Substitutions in a minibinder designed against a Xanthomonadales methylamine utilization protein

Target, methylamine utilization protein (possibly a single domain): MISPRSAAADRDAAGGLEGRLELTPGAQQAVDAGEVSDGVVYFLPKAGAPAPKPGRFSVVTRSKGFSPAVLVVPVGSTVAFPNADTILHNVYSRSPTNGFDFGFYGPGQNRQQVFTRPGLVLVNCSVHQAMRANVLVLATPYFARPGRDGRFRIPDVPDGAGTLVFWHPRGAPISVAVDAPAKVPAQRIVATKPPLSTDRHEGHDR

Starting binder, 80 residues: KNYTIKELFAQFEELASDLIDKFKEKHPNPTKEQIREAVKYSFRIFDRLAELLKDPKEKEELKRLMEKRFLELVREYILN

Computed backbone of the complex, before any changes:
């Protein structure tokens, strides 16, 4: 007796997009082991992606820093910016899409924003200029964060042509044409921007 | 939330300290023009802080207190 379900059932194990992101030092920009995991790899099918499901997320202000420093959200998501620090913070973004300015707000207070357009939102504080967060707003559900070794897998992508985008806050993104499912050659982003936490007090382990 | 002058002035002391520390870190041997631009920038931040008060008389009093105190700190920590 042949089992057709057995022959077809392992498609997810064989499907998807996988590869490796490498983050390499630039001329004046060292990189740390594991820092590549701050990256995001996402797939834009040529035929279009289903609308991702909006959710609720947070970027918390604590110890004059943002946590997390890199947040990925679906387009249409609400992001809260609670102040869990002991001082007032002015949290804003001048990014061309989804810009905002909350003014000053104090410990225990919260502000929130709905991000309706895909793109990168750079979040800052007026006083603490080293405070930076990246909110990457995606119009696709197909993404993954690389591990500390840079390896990634995006499961359950539709078959066919599309663009695989490798993004990291330390450098310029790379776009690669792919035909899913595939194992994609490693992509190298060169660090040209400073680390996310360069201006925190004295020397500090990551 | 309704803030008092006292509460906002305490917050100003933290912000002013951070601004001075960052300025000294970025400019260990500053020019007069760099100092002037940093003071102008800092005063705009303090104006935004004072906007948390609703009473115009209280806004002006807080602005005056912050500007006076900030110039004292600049003299003490940057110009020495």
């Amino acid at each position: 007796m042949i089992s057709p379900r057995s022959a077809a059932a392992d498609r997810d194990a064989a499907g998807g997009l996988e590869g490796r992101l490498e983050l390499t030092p630039g001329a004046q920009q060292a990189v740390d082991a594991g820092e590549v995991s701050d990256g995001v790899v996402y797939f834009l099918p040529k035929a279009g992606a289903p609308a991702p499901k909006p959710g609720r997320f947070s970027v918390v202000t604590r110890s004059k820093g943002f946590s997390p420093a890199v947040l990925v959200v679906p387009v249409g998501s609400t992001v809260a910016f609670p102040n869990a620090d002991t001082i007032l913070h002015n949290v804003y973004s001048r990014s061309p899409t989804n810009g905002f300015d909350f003014g000053f707000y104090g410990p225990g207070q919260n502000r929130q924003q709905v991000f309706t357009r895909p793109g990168l939102v750079l979040v800052n504080c007026s006083v603490h200029q080293a405070m930076r967060a990246n909110v990457l707003v995606l119009a696709t559900p197909y993404f993954a964060r690389p591990g500390r070794d840079g390896r990634f897998r995006i499961p359950d992508v539709p078959d066919g042509a599309g663009t695989l985008v490798f993004w990291h806050p330390r450098g310029a993104p790379i776009s690669v044409a792919v035909d899913a499912p595939a194992k994609v050659p490693a992509q190298r982003i060169v660090a040209t921007k400073p680390p996310l936490s360069t201006d925190r007090h004295e020397g500090h382990d990551r | 939330k309704n803030y008092t002058i006292k509460e906002l002035f305490a917050q100003f002391e933290e912000l002013a300290s951070d601004l001075i520390d960052k300025f000294k870190e970025k400019h260990p041997n500053p020019t007069k023009e760099q100092i002037r631009e940093a003071v102008k920038y800092s005063f705009r931040i303090f104006d935004r802080l004072a906007e948390l008060l609703k009473d115009p008389k209280e806004k002006e009093e807080l602005k005056r207190l912050m500007e006076k105190r900030f110039l004292e700190l600049v003299r003490e920590y940057i110009l020495n």

The site consists mostly of target loops. It includes the hydrophobic residues I87, L88, F104 and V127, the charged K64 and D101, and the polar S126 and H128, with Q109 on a strand. The binder faces it with helices 1 and 2 and an N-terminal loop. All structures and binding effects described here are computed, and none is measured. Each candidate is made from, and compared with, the parent sequence, meaning the best design up to that point.

The first candidate, L15E, replaces a helix 1 leucine that packs against target F104 and V127. Predicted binding deteriorates sharply. No reliable complex is obtained, probably because a carboxylate is costly to bury against two nonpolar side chains.

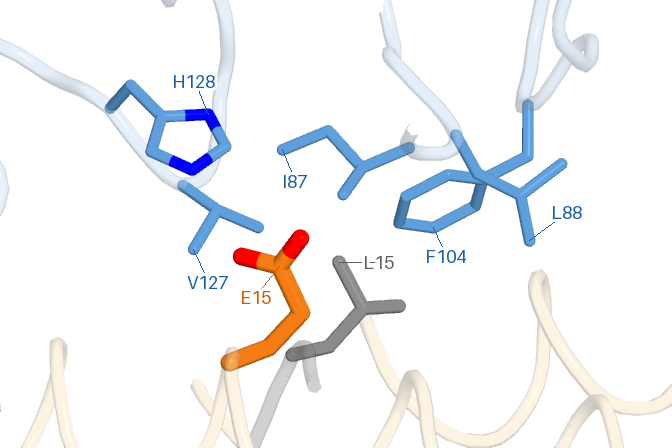
L15E near target L88, F104 and V127, with the old side chain in gray, the new one in orange and target residues in blue. Here and below, any dashes link polar atoms that lie close in one sampled model; some don't hold up in repeat predictions, and the text doesn't count them.

In K1R+I45V+E67R, binder K1 grazes target Q109, I45 on helix 2 packs against F104, S126 and V127, and E67 on helix 3 makes no lasting contact. This binder is predicted to bind better and becomes the parent sequence. R1 still only grazes Q109, R67 has no steady partner, and V45 retains the F104 contact. These contacts do not explain the gain, and no single substitution can be credited.

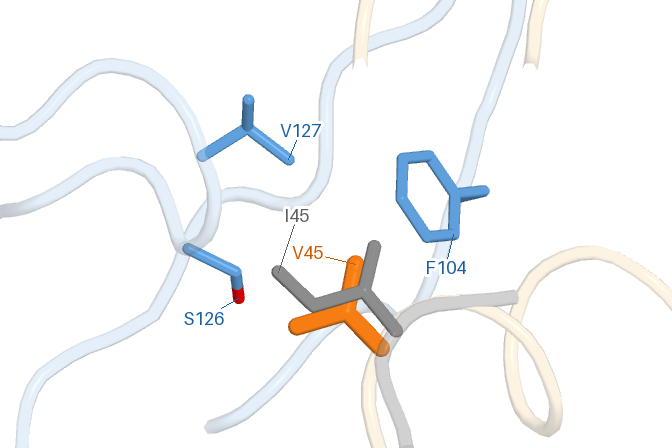
I45V beside target F104, S126 and V127.

L52N alters a helix 2 leucine resting on target L88 and F104. The computed verdict is a large loss, and the binder's placement becomes uncertain. A shorter, polar amide presumably covers these hydrophobic residues poorly.

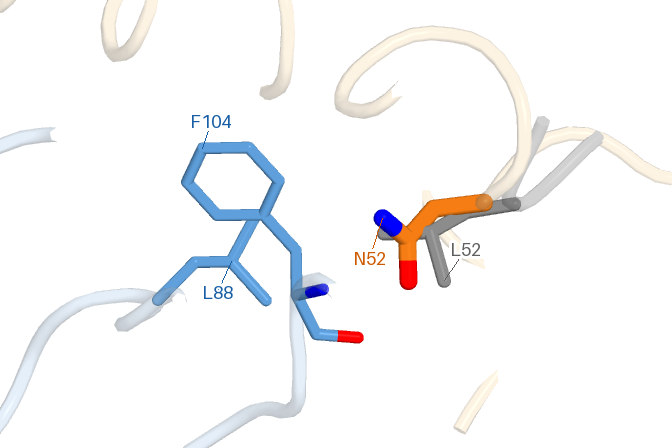
L52N beside target L88 and F104.

Q11G removes a helix 1 side chain that lies against target I87 and L88 and hydrogen bonds to the L88 backbone. Predicted binding drops steeply, leaving no dependable model of the complex. Glycine can supply neither side-chain interaction and may also destabilize the helix.

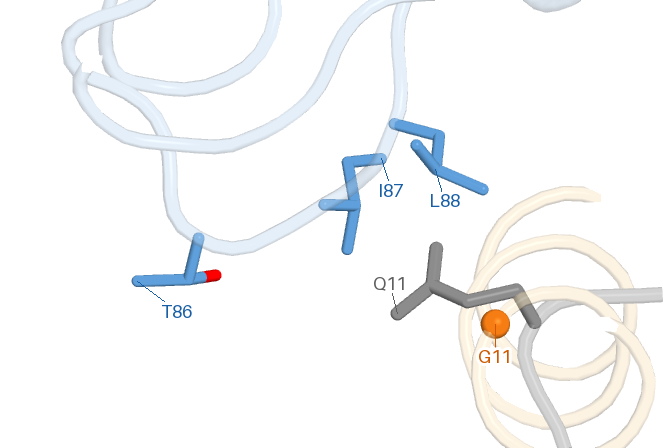
Q11G beside target T86, I87 and L88.

Y41R replaces a helix 2 tyrosine that hydrogen bonds to the backbone of target S126. The modelled hold on the target is much looser, with no well-defined binding mode. Arginine can also donate hydrogen bonds, so the rigid ring's positioning of the donor, or the absence of charge, may be what matters.

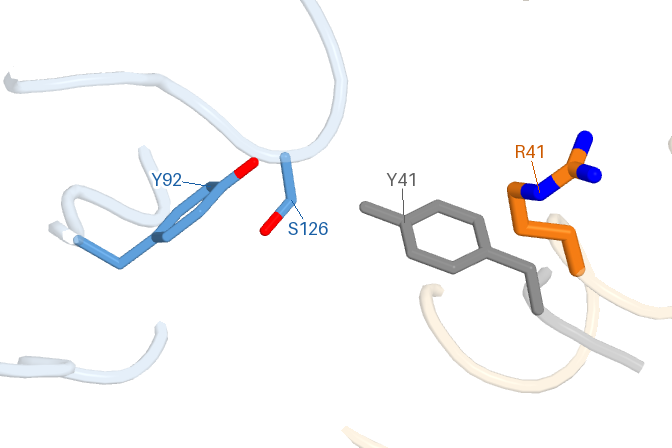
Y41R near target Y92 and S126.

D18E+R48Q+L52R changes three interface residues. Binder D18 forms a salt bridge with target K64 and both hydrogen bonds to and packs against H128. R48 pairs with D101 and lies on F104, while L52 covers L88 and F104. A large loss in affinity is expected, and no credible complex emerges. Removing one salt bridge, lengthening a partner in another and placing charge on a hydrophobic patch could each contribute.

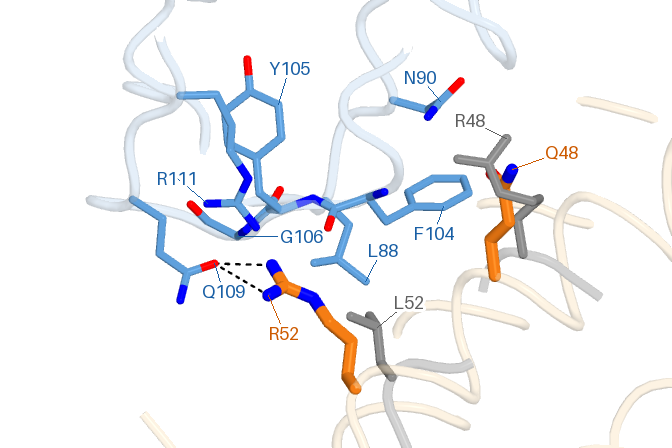
L52R and R48Q near target L88, N90, F104 and Q109.

Y3W+R48A+L52A enlarges a binder loop residue that packs on target L88, and truncates both the D101 partner R48 and the L88 and F104 contact L52. Predicted binding worsens greatly, and the binder finds no settled position. The two alanines plausibly leave F104 underpacked, although the tryptophan's effect cannot be separated from theirs.

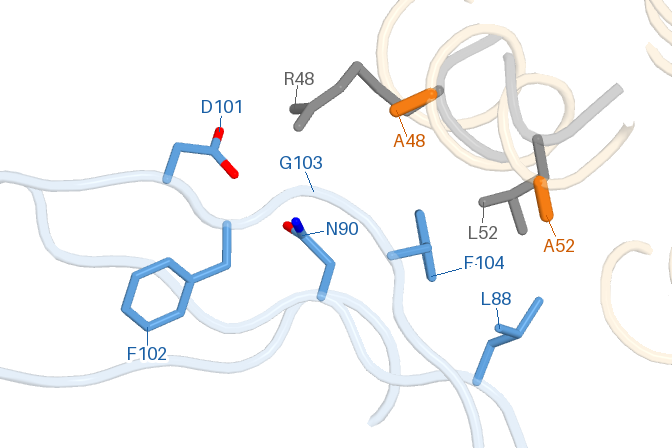
R48A and L52A near target L88, D101 and F104.

R48Q alone replaces the arginine that bridges to target D101 and packs against F104. This candidate is predicted to bind worse than the parent sequence. Q48 keeps the F104 contact but loses the salt bridge, suggesting that the charge pair adds affinity without being essential for docking. The milder loss also implies that R48Q does not by itself account for the D18E+R48Q+L52R result.

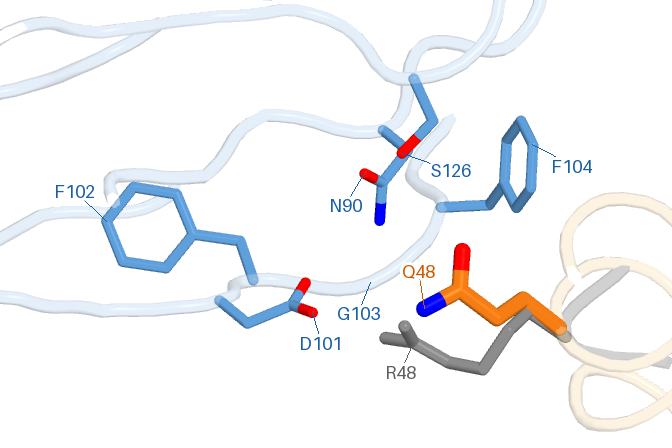
R48Q near target N90, D101 and F104.

L49T changes another helix 2 leucine in contact with target F104. The prediction is a major loss, with no trustworthy docked structure. Threonine is shorter, more polar and less suited to helices, and likely fails to reach the aromatic ring.

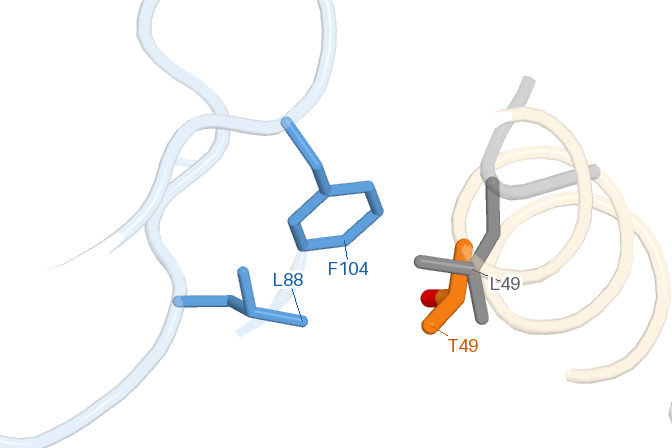
L49T beside target L88 and F104.

V45A trims a binder valine that sits against target F104. Computed binding falls sharply, and the complex is no longer well determined. The parent sequence accommodates a shortening from isoleucine to valine, but a lone methyl group appears too small to fill this space.

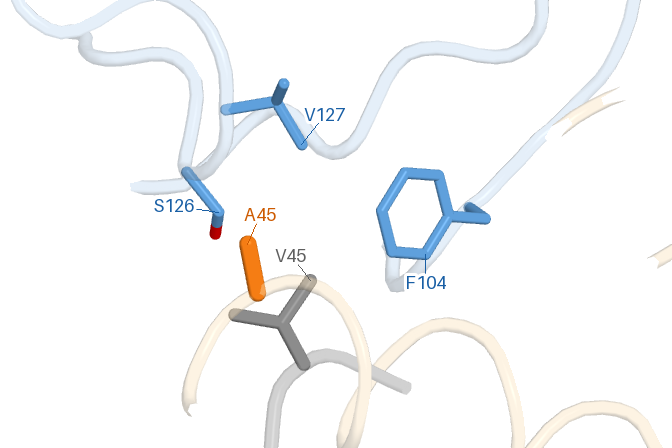
V45A beside target F104, S126 and V127.

In L15I+L19G+V45H, binder L15 contacts target F104 and V127, L19 contacts V127, and V45 contacts F104. The predicted grip is far weaker, and no convincing arrangement is found. The altered branching at 15, the missing side chain at 19 and the larger polar ring at 45 might each disturb packing.

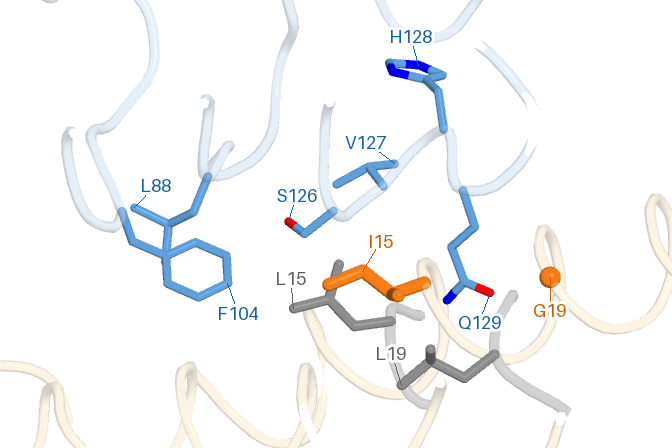
L15I and L19G near target L88, F104 and V127.

L8A+L49S+L52Y replaces three binder leucines: L8 just brushes target L88, L49 lies on F104, and L52 touches both. Affinity is expected to fall well below that of the parent sequence, and the binding geometry is unresolved. A small polar residue at 49 echoes L49T and is a plausible cause, though the bulkier tyrosine and the alanine may share responsibility.

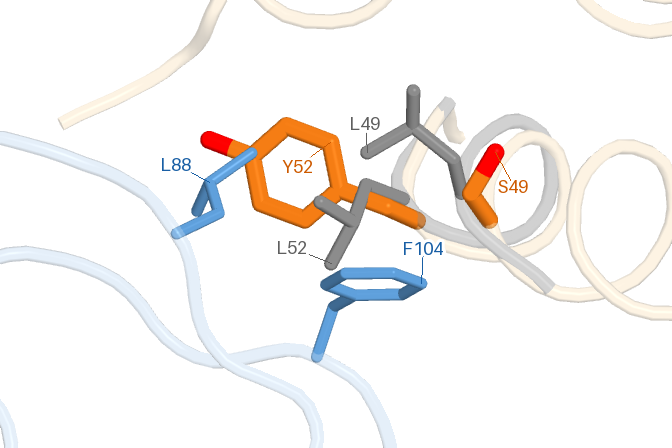
L52Y and L49S overlaid on the parent sequence's pose, beside target L88 and F104.

L15H returns to the helix 1 leucine packed against target F104 and V127. Predicted binding improves greatly, and this candidate becomes the parent sequence. H15 preserves both contacts, adds packing against L88 and hydrogen bonds to the L88 backbone. The contrast with L15E suggests that this position welcomes polarity when the side chain can stay neutral, pack closely and find a hydrogen-bond partner.

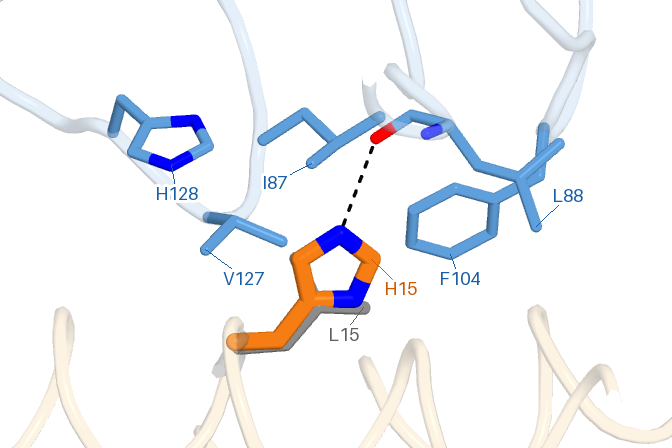
L15H among target I87, L88, F104, V127 and H128.

K22Q replaces a helix 1 lysine that makes only marginal contact with target A130. The variant is predicted to bind better and is carried forward as the parent sequence. Q22 hydrogen bonds to the backbone of V127 and Q129 and packs against H128 and Q129. Its amide, both a donor and an acceptor, likely suits this stretch of loop backbone better than a flexible, charged amine does.

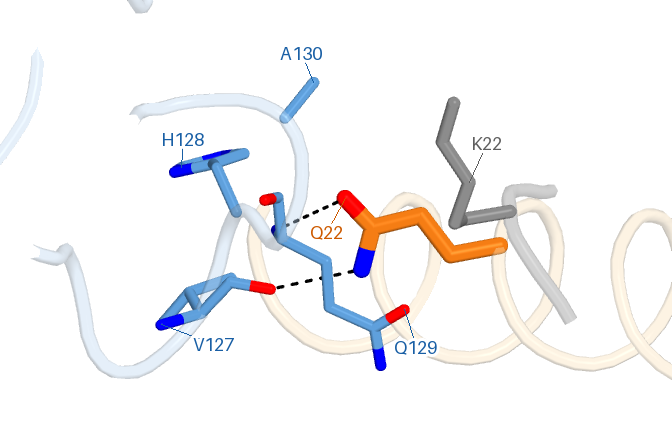
K22Q beside target V127, H128, Q129 and A130.

Q22A+V45A+L49M alters the binder glutamine bonded to target V127 and Q129, the valine now packed on F104 and S126, and a leucine on F104. The computed result is a large loss. A22 has no stable contact and A45 only skims F104 and V127, whereas M49 keeps F104 and also reaches L88. Elsewhere on the binder, H15 trades its F104 contact for I87, and Y41 gains packing against S126. The lost hydrogen bonds and thinner packing at 45 probably outweigh these additions, and the methionine's own effect is unknown.

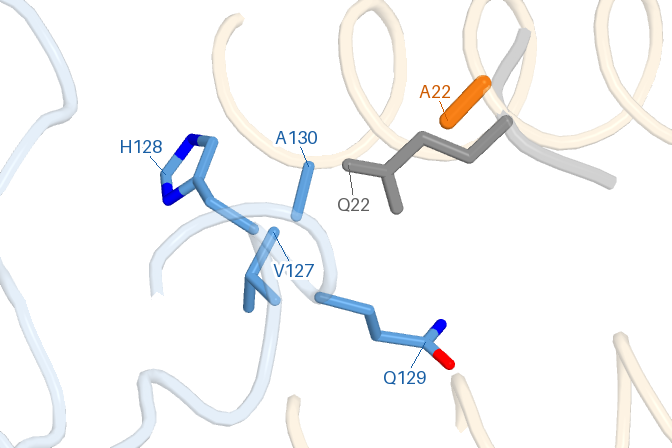
Q22A beside target V127, H128, Q129 and A130.

The best design overall carries K1R+L15H+K22Q+I45V+E67R. It is predicted to bind far better than the starting binder, with a confidently modelled interface.

Final binder: RNYTIKELFAQFEEHASDLIDQFKEKHPNPTKEQIREAVKYSFRVFDRLAELLKDPKEKEELKRLMRKRFLELVREYILN

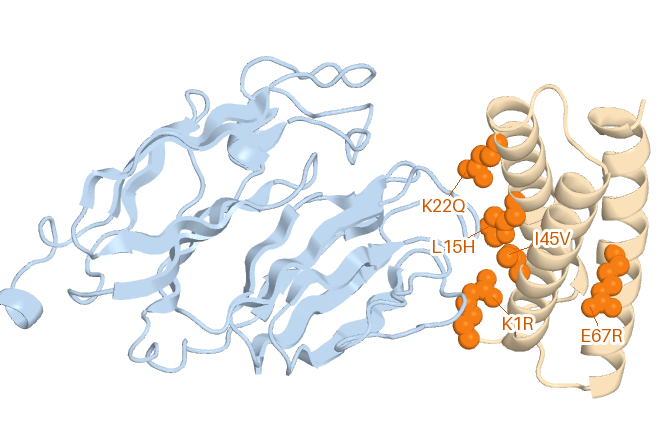
The whole final complex, with the target in pale blue, the binder in pale orange and side chains that differ from the start as orange spheres.

For this target, the predictions favor hydrophobic coverage of F104 and L88, combined with hydrogen bonds to the loop backbone. On binder helix 2, this means a branched aliphatic residue such as valine at 45 and leucine-like side chains at 49 and 52. Arginine at 48 pairs with target D101, and tyrosine at 41 reaches the S126 backbone. On binder helix 1, the predictions favor Q11 and H15, both bonded to the target L88 backbone, and Q22, bonded to V127 and Q129.

The final model also has binder E14 and D18 paired with target K64, D18 against H128, L19 against V127, and Y3 contacting L88 and Q109, although none of these positions is varied alone. The predictions disfavor negative charge at binder position 15, glycine at 11, arginine at 41, alanine at 45, loss of the positive charge at 48, and short polar side chains at 49 or 52.